Side chain choices for a nanobody against bacterial 2-iminobutanoate/2-iminopropanoate deaminase

The starting design is a 118-residue nanobody that sits against a largely helical face of bacterial 2-iminobutanoate/2-iminopropanoate deaminase, with CDR3 also reaching a neighboring loop. Nothing here was measured in an experiment; structures and binding effects alike are computed.

Target sequence: MKKVFGKAAVPLSMAVRAGDYVYVSGQVPVVDGKVVEGGIEAQTAAVLDHVTAVLETAGCTMSDVVKTFAILTSASDFEAFNKVYATYFPVEPPARTTVEAGLMAADIMVEIEAIAYKPIG

Starting nanobody: QVQLVESGGGMVQPGGSLRLSCAASGFTISLYSLSWVRRAPGKGPEWVSTISIGGGYTNYADSVKGRFTISRDNAKNTLYLQMNSLKPEDTALYYCAAHNAVEGKRHWGQGTQVTVSS

Numbering is sequential along each chain, with no antibody scheme applied. In CDR1, Leu31 rests against target Glu56. In CDR2, Ile53 lies on target Asp49 and Thr52 and makes a backbone hydrogen bond to Asp49, while Tyr57 covers target Glu41, Ala42 and Ala45. In CDR3, His99 and Ala101 meet target His50, Val102 touches target Val54 and Thr57, and Arg106 forms a salt bridge with target Asp32. Every substitution below is in the nanobody and is made on, and compared with, the best design so far.

Gly56→Asp in CDR2 comes out far behind in the prediction. The glycine has no lasting contact with the target, and the variant has no reliable pose to inspect. The loop may need glycine's flexibility or small size, but the contacts cannot settle that.

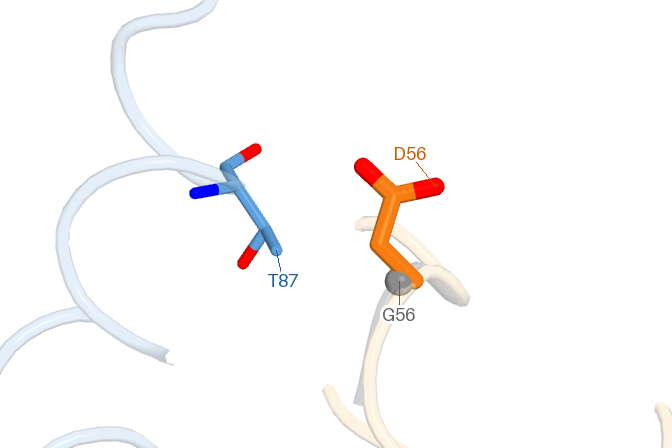
Gly56→Asp overlaid on the earlier pose near target Thr87, with the old residue in gray, the new side chain in orange and the target in blue. Each close-up shows one of several predicted models, with close polar atoms joined by dashes; a bond that most other predictions lack is treated as absent in the text.

With Tyr57→Phe, predicted affinity increases, and the substitution is kept. Removing the hydroxyl gives up a hydrogen bond to the backbone of target Ala42, but the ring still covers Glu41, Ala42 and Ala45 and now reaches Val84. The hydroxyl apparently contributes too little to pay for its place between these helices.

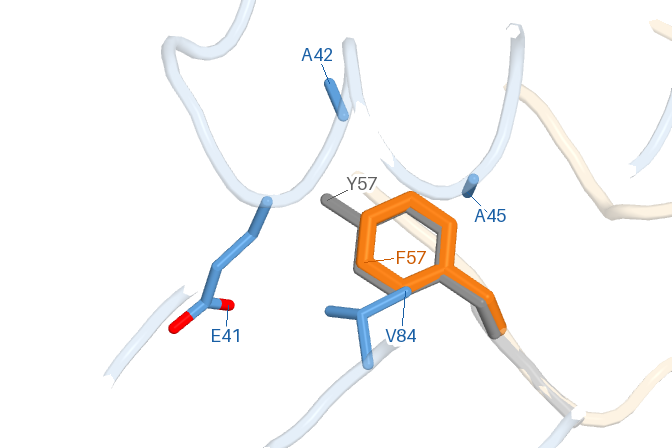
Tyr57→Phe beside target Glu41, Ala42, Ala45 and Val84.

His99→Tyr in CDR3 is favored by the calculation and carried forward. Histidine touches target Val31 and hydrogen bonds to His50, whereas tyrosine lies against Val31, Asp32 and His50. Nanobody Val102 also picks up target Ala53. The broader packing may outweigh two losses: the Arg106 salt bridge, and a contact between framework Trp47 and target Glu37.

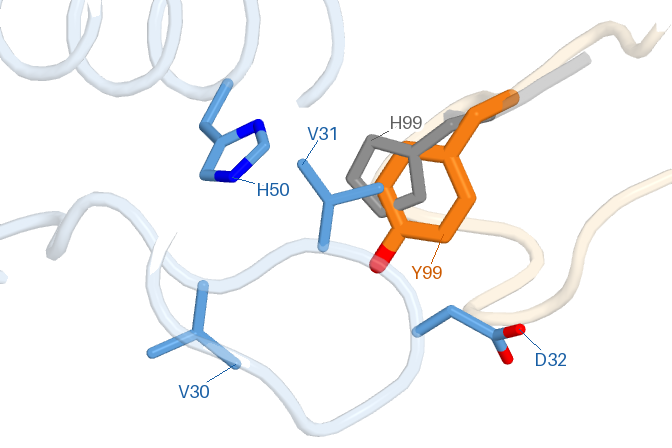
His99→Tyr among target Val30, Val31, Asp32 and His50.

Ser52→Asp in CDR2 makes predicted binding much weaker. The serine only grazes target Asp49 and Tyr88, and the aspartate design cannot be placed with confidence. A carboxylate so near Asp49 would plausibly be both crowded and repelled.

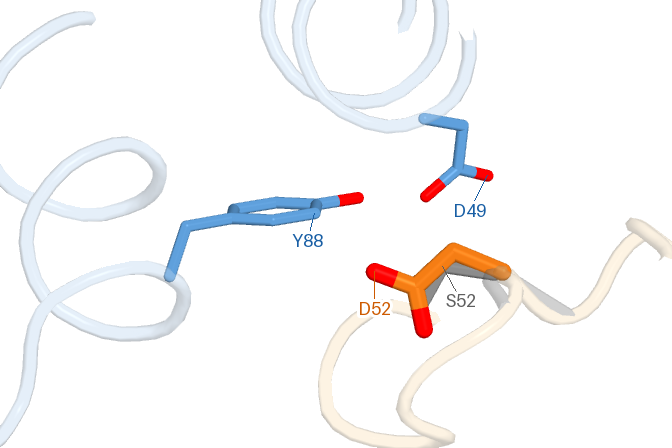
Ser52→Asp superimposed on the earlier pose, with target Asp49 and Tyr88.

Pairing Asn59→Tyr with Tyr99→Asn has a strongly negative predicted effect. In CDR2, Tyr59 settles on target Ala42, which the asparagine only brushed, while nanobody Phe57 loses that contact. Asn99 keeps target Val31 and hydrogen bonds to His50, but no longer lies against Asp32. The Arg106 salt bridge and the Trp47 contact return without rescuing the design, and neither substitution can be blamed alone.

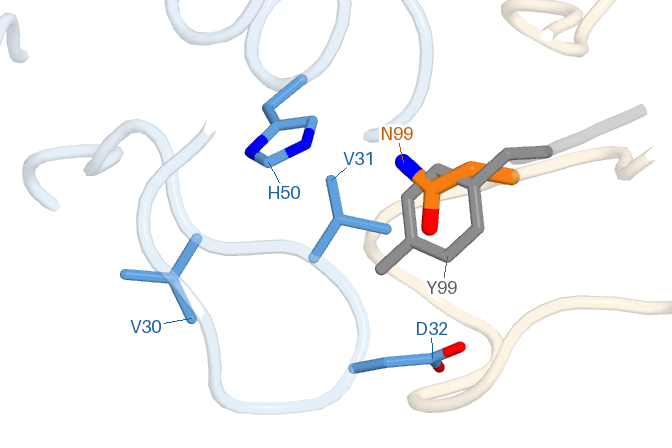
Tyr99→Asn with target Val30, Val31, Asp32 and His50.

Ser52→Asp together with Arg106→Asn is heavily disfavored by the calculation. No dependable pose emerges. Replacing arginine removes a positive charge beside target Asp32, but Ser52→Asp is already damaging alone, so this says little about position 106.

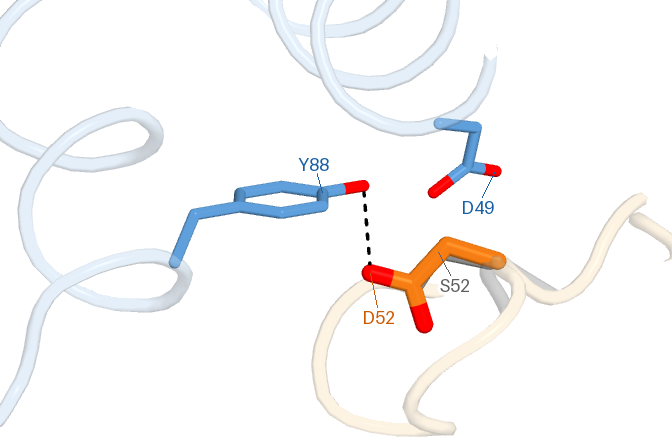
Ser52→Asp in the double substitution, near target Asp49 and Tyr88.

Phe57→Asn comes out ahead in the prediction and becomes the best design so far. The ring's packing gives way to light touches on target Glu41, Ala45, Val84, Thr87 and Tyr88. Elsewhere, nanobody Ser33 gains a hydrogen bond to target Asp49 and Trp47 meets target Glu37 and Gly38, although Tyr99 leaves target Asp32. A smaller, polar residue may let the rest of the nanobody seat more closely.

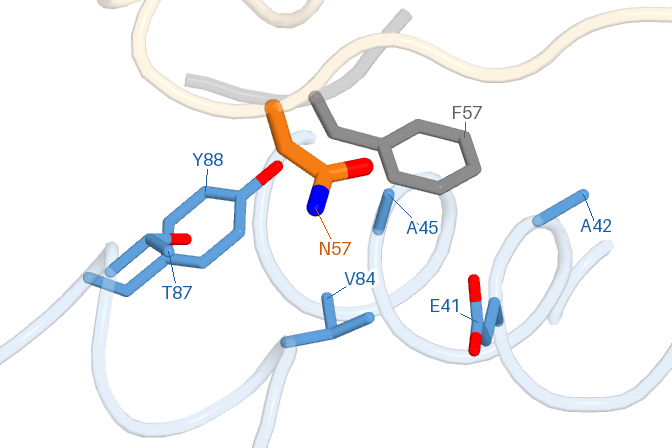
Phe57→Asn amid target Glu41, Ala42, Ala45, Val84, Thr87 and Tyr88.

Tyr99→His leaves predicted binding about the same, so tyrosine stays. Histidine restores the hydrogen bond to target His50, Arg106 regains its salt bridge to target Asp32, and Val102 trades target Ala53 for Met14. Tyrosine's earlier advantage thus seems to depend on context: with Asn57 present, the two arrangements roughly balance.

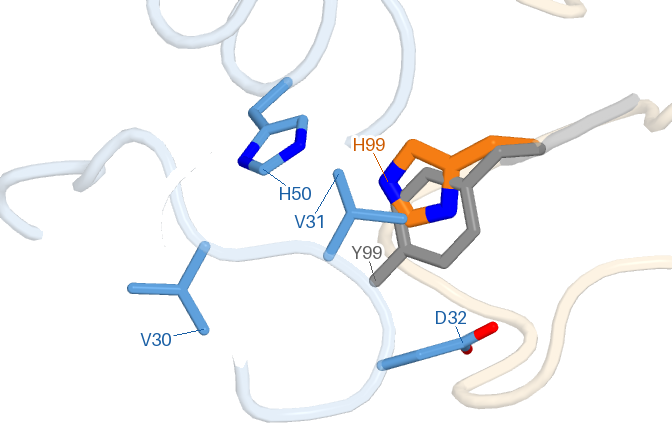
Tyr99→His next to target Val30, Val31, Asp32 and His50.

Predicted affinity decreases when Ser33→Ile in CDR1 is combined with Asn100→Ser in CDR3. Isoleucine replaces the hydrogen bond to target Asp49 with a nonpolar contact, a poor match for a carboxylate, while either residue at 100 merely skims target Ala53. Trp47 also loses target Gly38, and Val102 loses target Val54. The missing hydrogen bond is a plausible cause, though the substitutions are not tested separately.

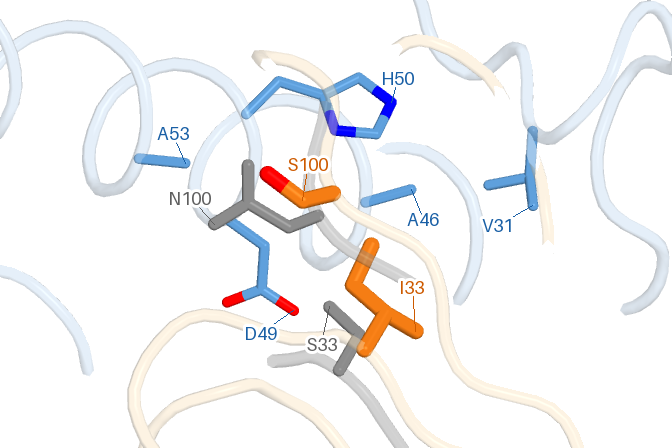
Ser33→Ile and Asn100→Ser with target Val31, Ala46, Asp49, His50 and Ala53.

For Asn57→Trp, predicted binding is far weaker. The indole lies on target Glu41, Ala45 and Val84, but the Ser33 hydrogen bond to target Asp49 disappears, as do the Trp47 contacts with target Glu37 and Gly38. These are the gains that came with asparagine, which suggests that bulk here props the interface apart.

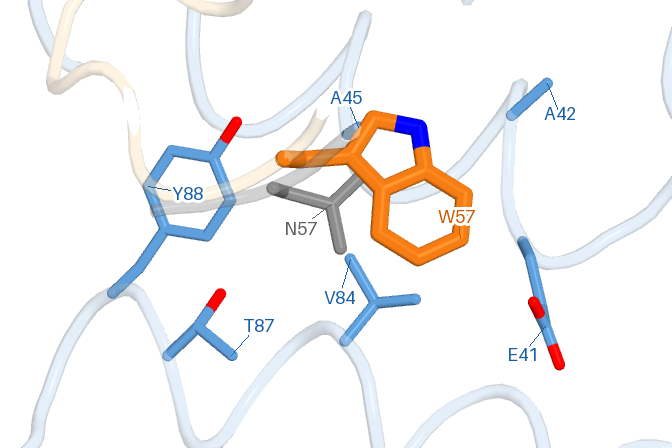
Asn57→Trp beside target Glu41, Ala42, Ala45, Val84, Thr87 and Tyr88.

Ser30→Arg plus Val102→Met has a positive predicted effect, and both are carried forward. In CDR1, Ser30 has no regular partner, while arginine just reaches target Glu56 and may offer some charge attraction. Met102 keeps target Val54 and Thr57 and exchanges Ala53 for Met14, on a strand. Its longer, flexible side chain plausibly suits this mostly nonpolar patch, but the credit belongs to the pair.

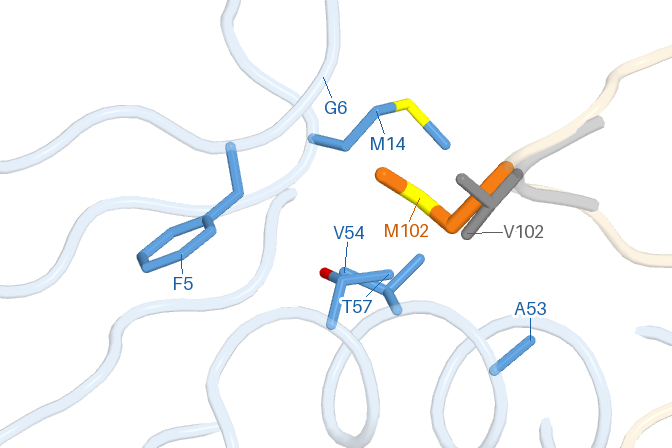
Val102→Met among target Phe5, Gly6, Met14, Ala53, Val54 and Thr57.

Ile53→Arg sharply decreases predicted affinity. Arginine retains the contacts with target Asp49 and Thr52, and adds Ala53 and a salt bridge to Glu56. However, nanobody Leu31 loses its hold on that glutamate, and Ser33 loses its hydrogen bond to target Asp49. The new salt bridge seems to come at the expense of CDR1.

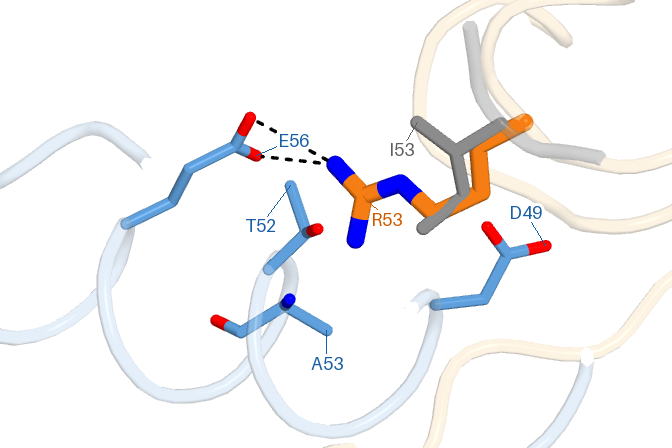
Ile53→Arg alongside target Asp49, Thr52, Ala53 and Glu56.

The calculation strongly disfavors Asn100→Phe. Asparagine has only a glancing contact with target Ala53, and the variant finds no convincing pose. A large ring might disturb the shape of CDR3, but the contacts give no explanation.

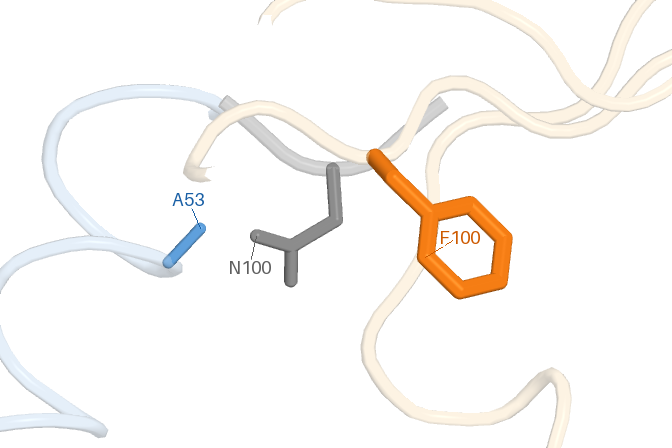
Asn100→Phe near target Ala53.

A design with Asn59→His and Tyr99→Ile falls far behind in the prediction. Histidine spreads from target Ala42 onto Glu41 and Ala45, while isoleucine keeps target Val31 but loses His50. Nanobody Gly104 gains a backbone hydrogen bond with target Asp32, and Ser33 loses its bond to target Asp49. The losses along the helix may outweigh the gains, though either substitution could be responsible.

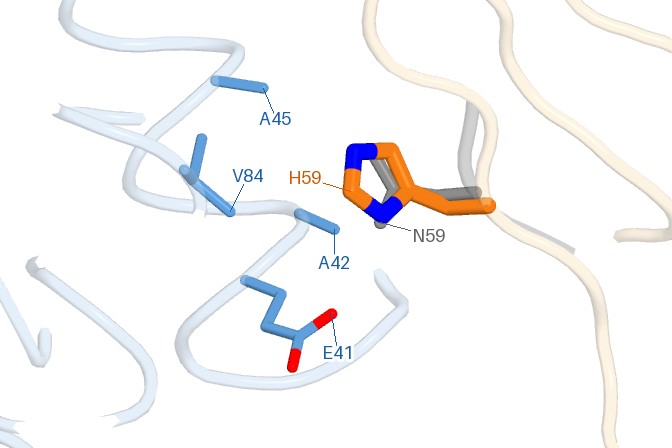
Asn59→His with target Glu41, Ala42, Ala45 and Val84.

The predicted effect of Arg106→Trp is large and negative. Arginine lies along target Val31 and Asp32, with a backbone hydrogen bond to the latter, whereas tryptophan yields no trustworthy pose. A flexible, positive side chain probably suits this acidic loop better than a rigid ring.

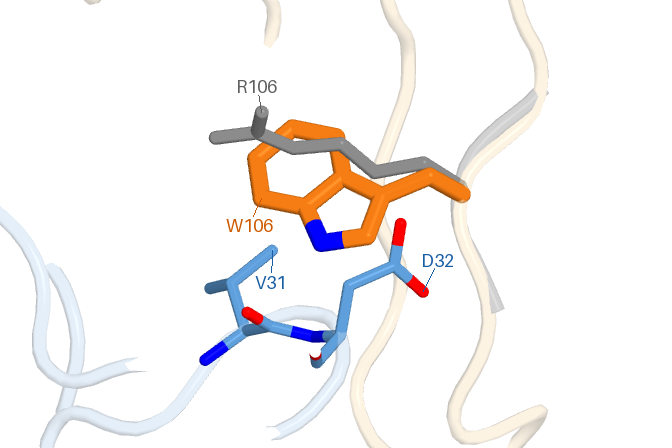
Arg106→Trp overlaid on the earlier pose, beside target Val31 and Asp32.

Ser52→Ile gives much weaker predicted binding. In place of serine's light contact with target Asp49 and Tyr88, the pose becomes uncertain. Since a nonpolar replacement and an acidic one both fare badly, limited room is a likelier common cause than charge.

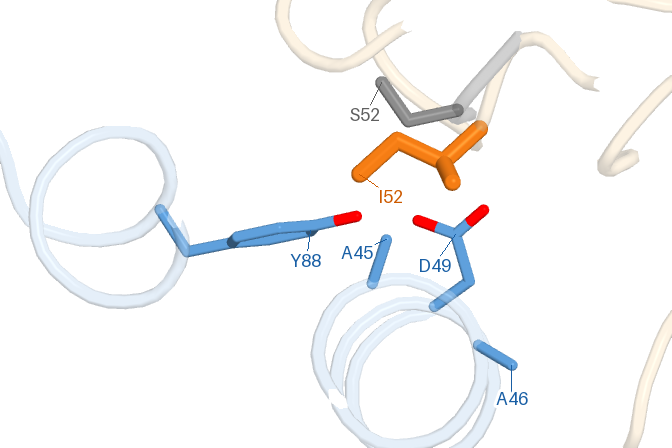
Ser52→Ile placed on the earlier pose, with target Ala45, Ala46, Asp49 and Tyr88.

Asn57→Leu is strongly disfavored by the calculation. In the best design so far, Asn57 now rests against target Thr87 and hydrogen bonds to it. Leucine instead contacts target Ala45 and Val84, and the Ser33 bond to target Asp49 is lost again. Leucine is only modestly larger, so polarity probably matters here as well as size.

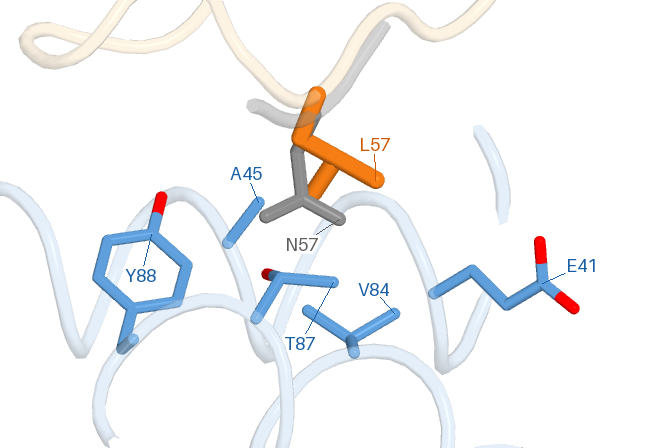
Asn57→Leu among target Glu41, Ala45, Val84, Thr87 and Tyr88.

The best design overall carries Ser30→Arg, Tyr57→Asn, His99→Tyr and Val102→Met, and it comes out far ahead of the start in the prediction, with a confidently modelled interface.

Final nanobody: QVQLVESGGGMVQPGGSLRLSCAASGFTIRLYSLSWVRRAPGKGPEWVSTISIGGGNTNYADSVKGRFTISRDNAKNTLYLQMNSLKPEDTALYYCAAYNAMEGKRHWGQGTQVTVSS

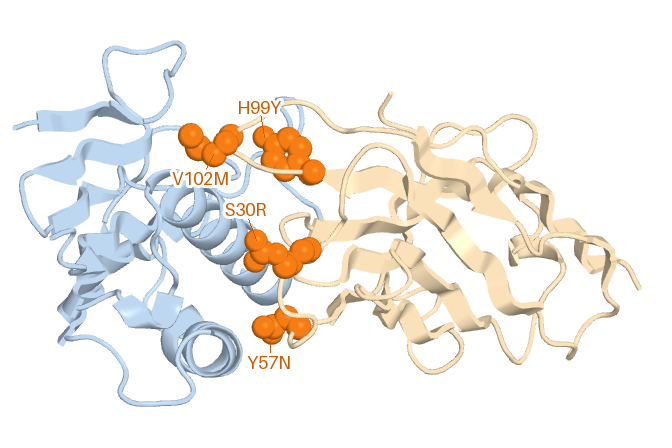
The whole final complex, with the target in pale blue, the nanobody in pale orange and the side chains that differ from the start as orange spheres.

The predictions favor a binder seated closely on the target helix bearing Asp49 and His50. Nanobody Ser33 and Ile53 hydrogen bond to the aspartate, while Ala101 and a ring at 99, tyrosine or histidine, meet the histidine. Position 57 does best with a small, polar asparagine facing target Thr87. Around this core, Leu31 meets target Glu56, Trp47 covers target Glu37 and Gly38, Asn59 touches target Ala42, and Arg106 follows target Val31 and Asp32. A flexible, nonpolar methionine at 102, reaching target Met14, is favored at least in company with Arg30.

The calculations argue against enlarging Ser52, putting aspartate at 56, placing large aromatics at 100 or 106, or using a hydrophobic residue at 57 or arginine at 53. Extra local contacts are repeatedly disfavored when they come with the loss of the hydrogen bond between nanobody Ser33 and target Asp49.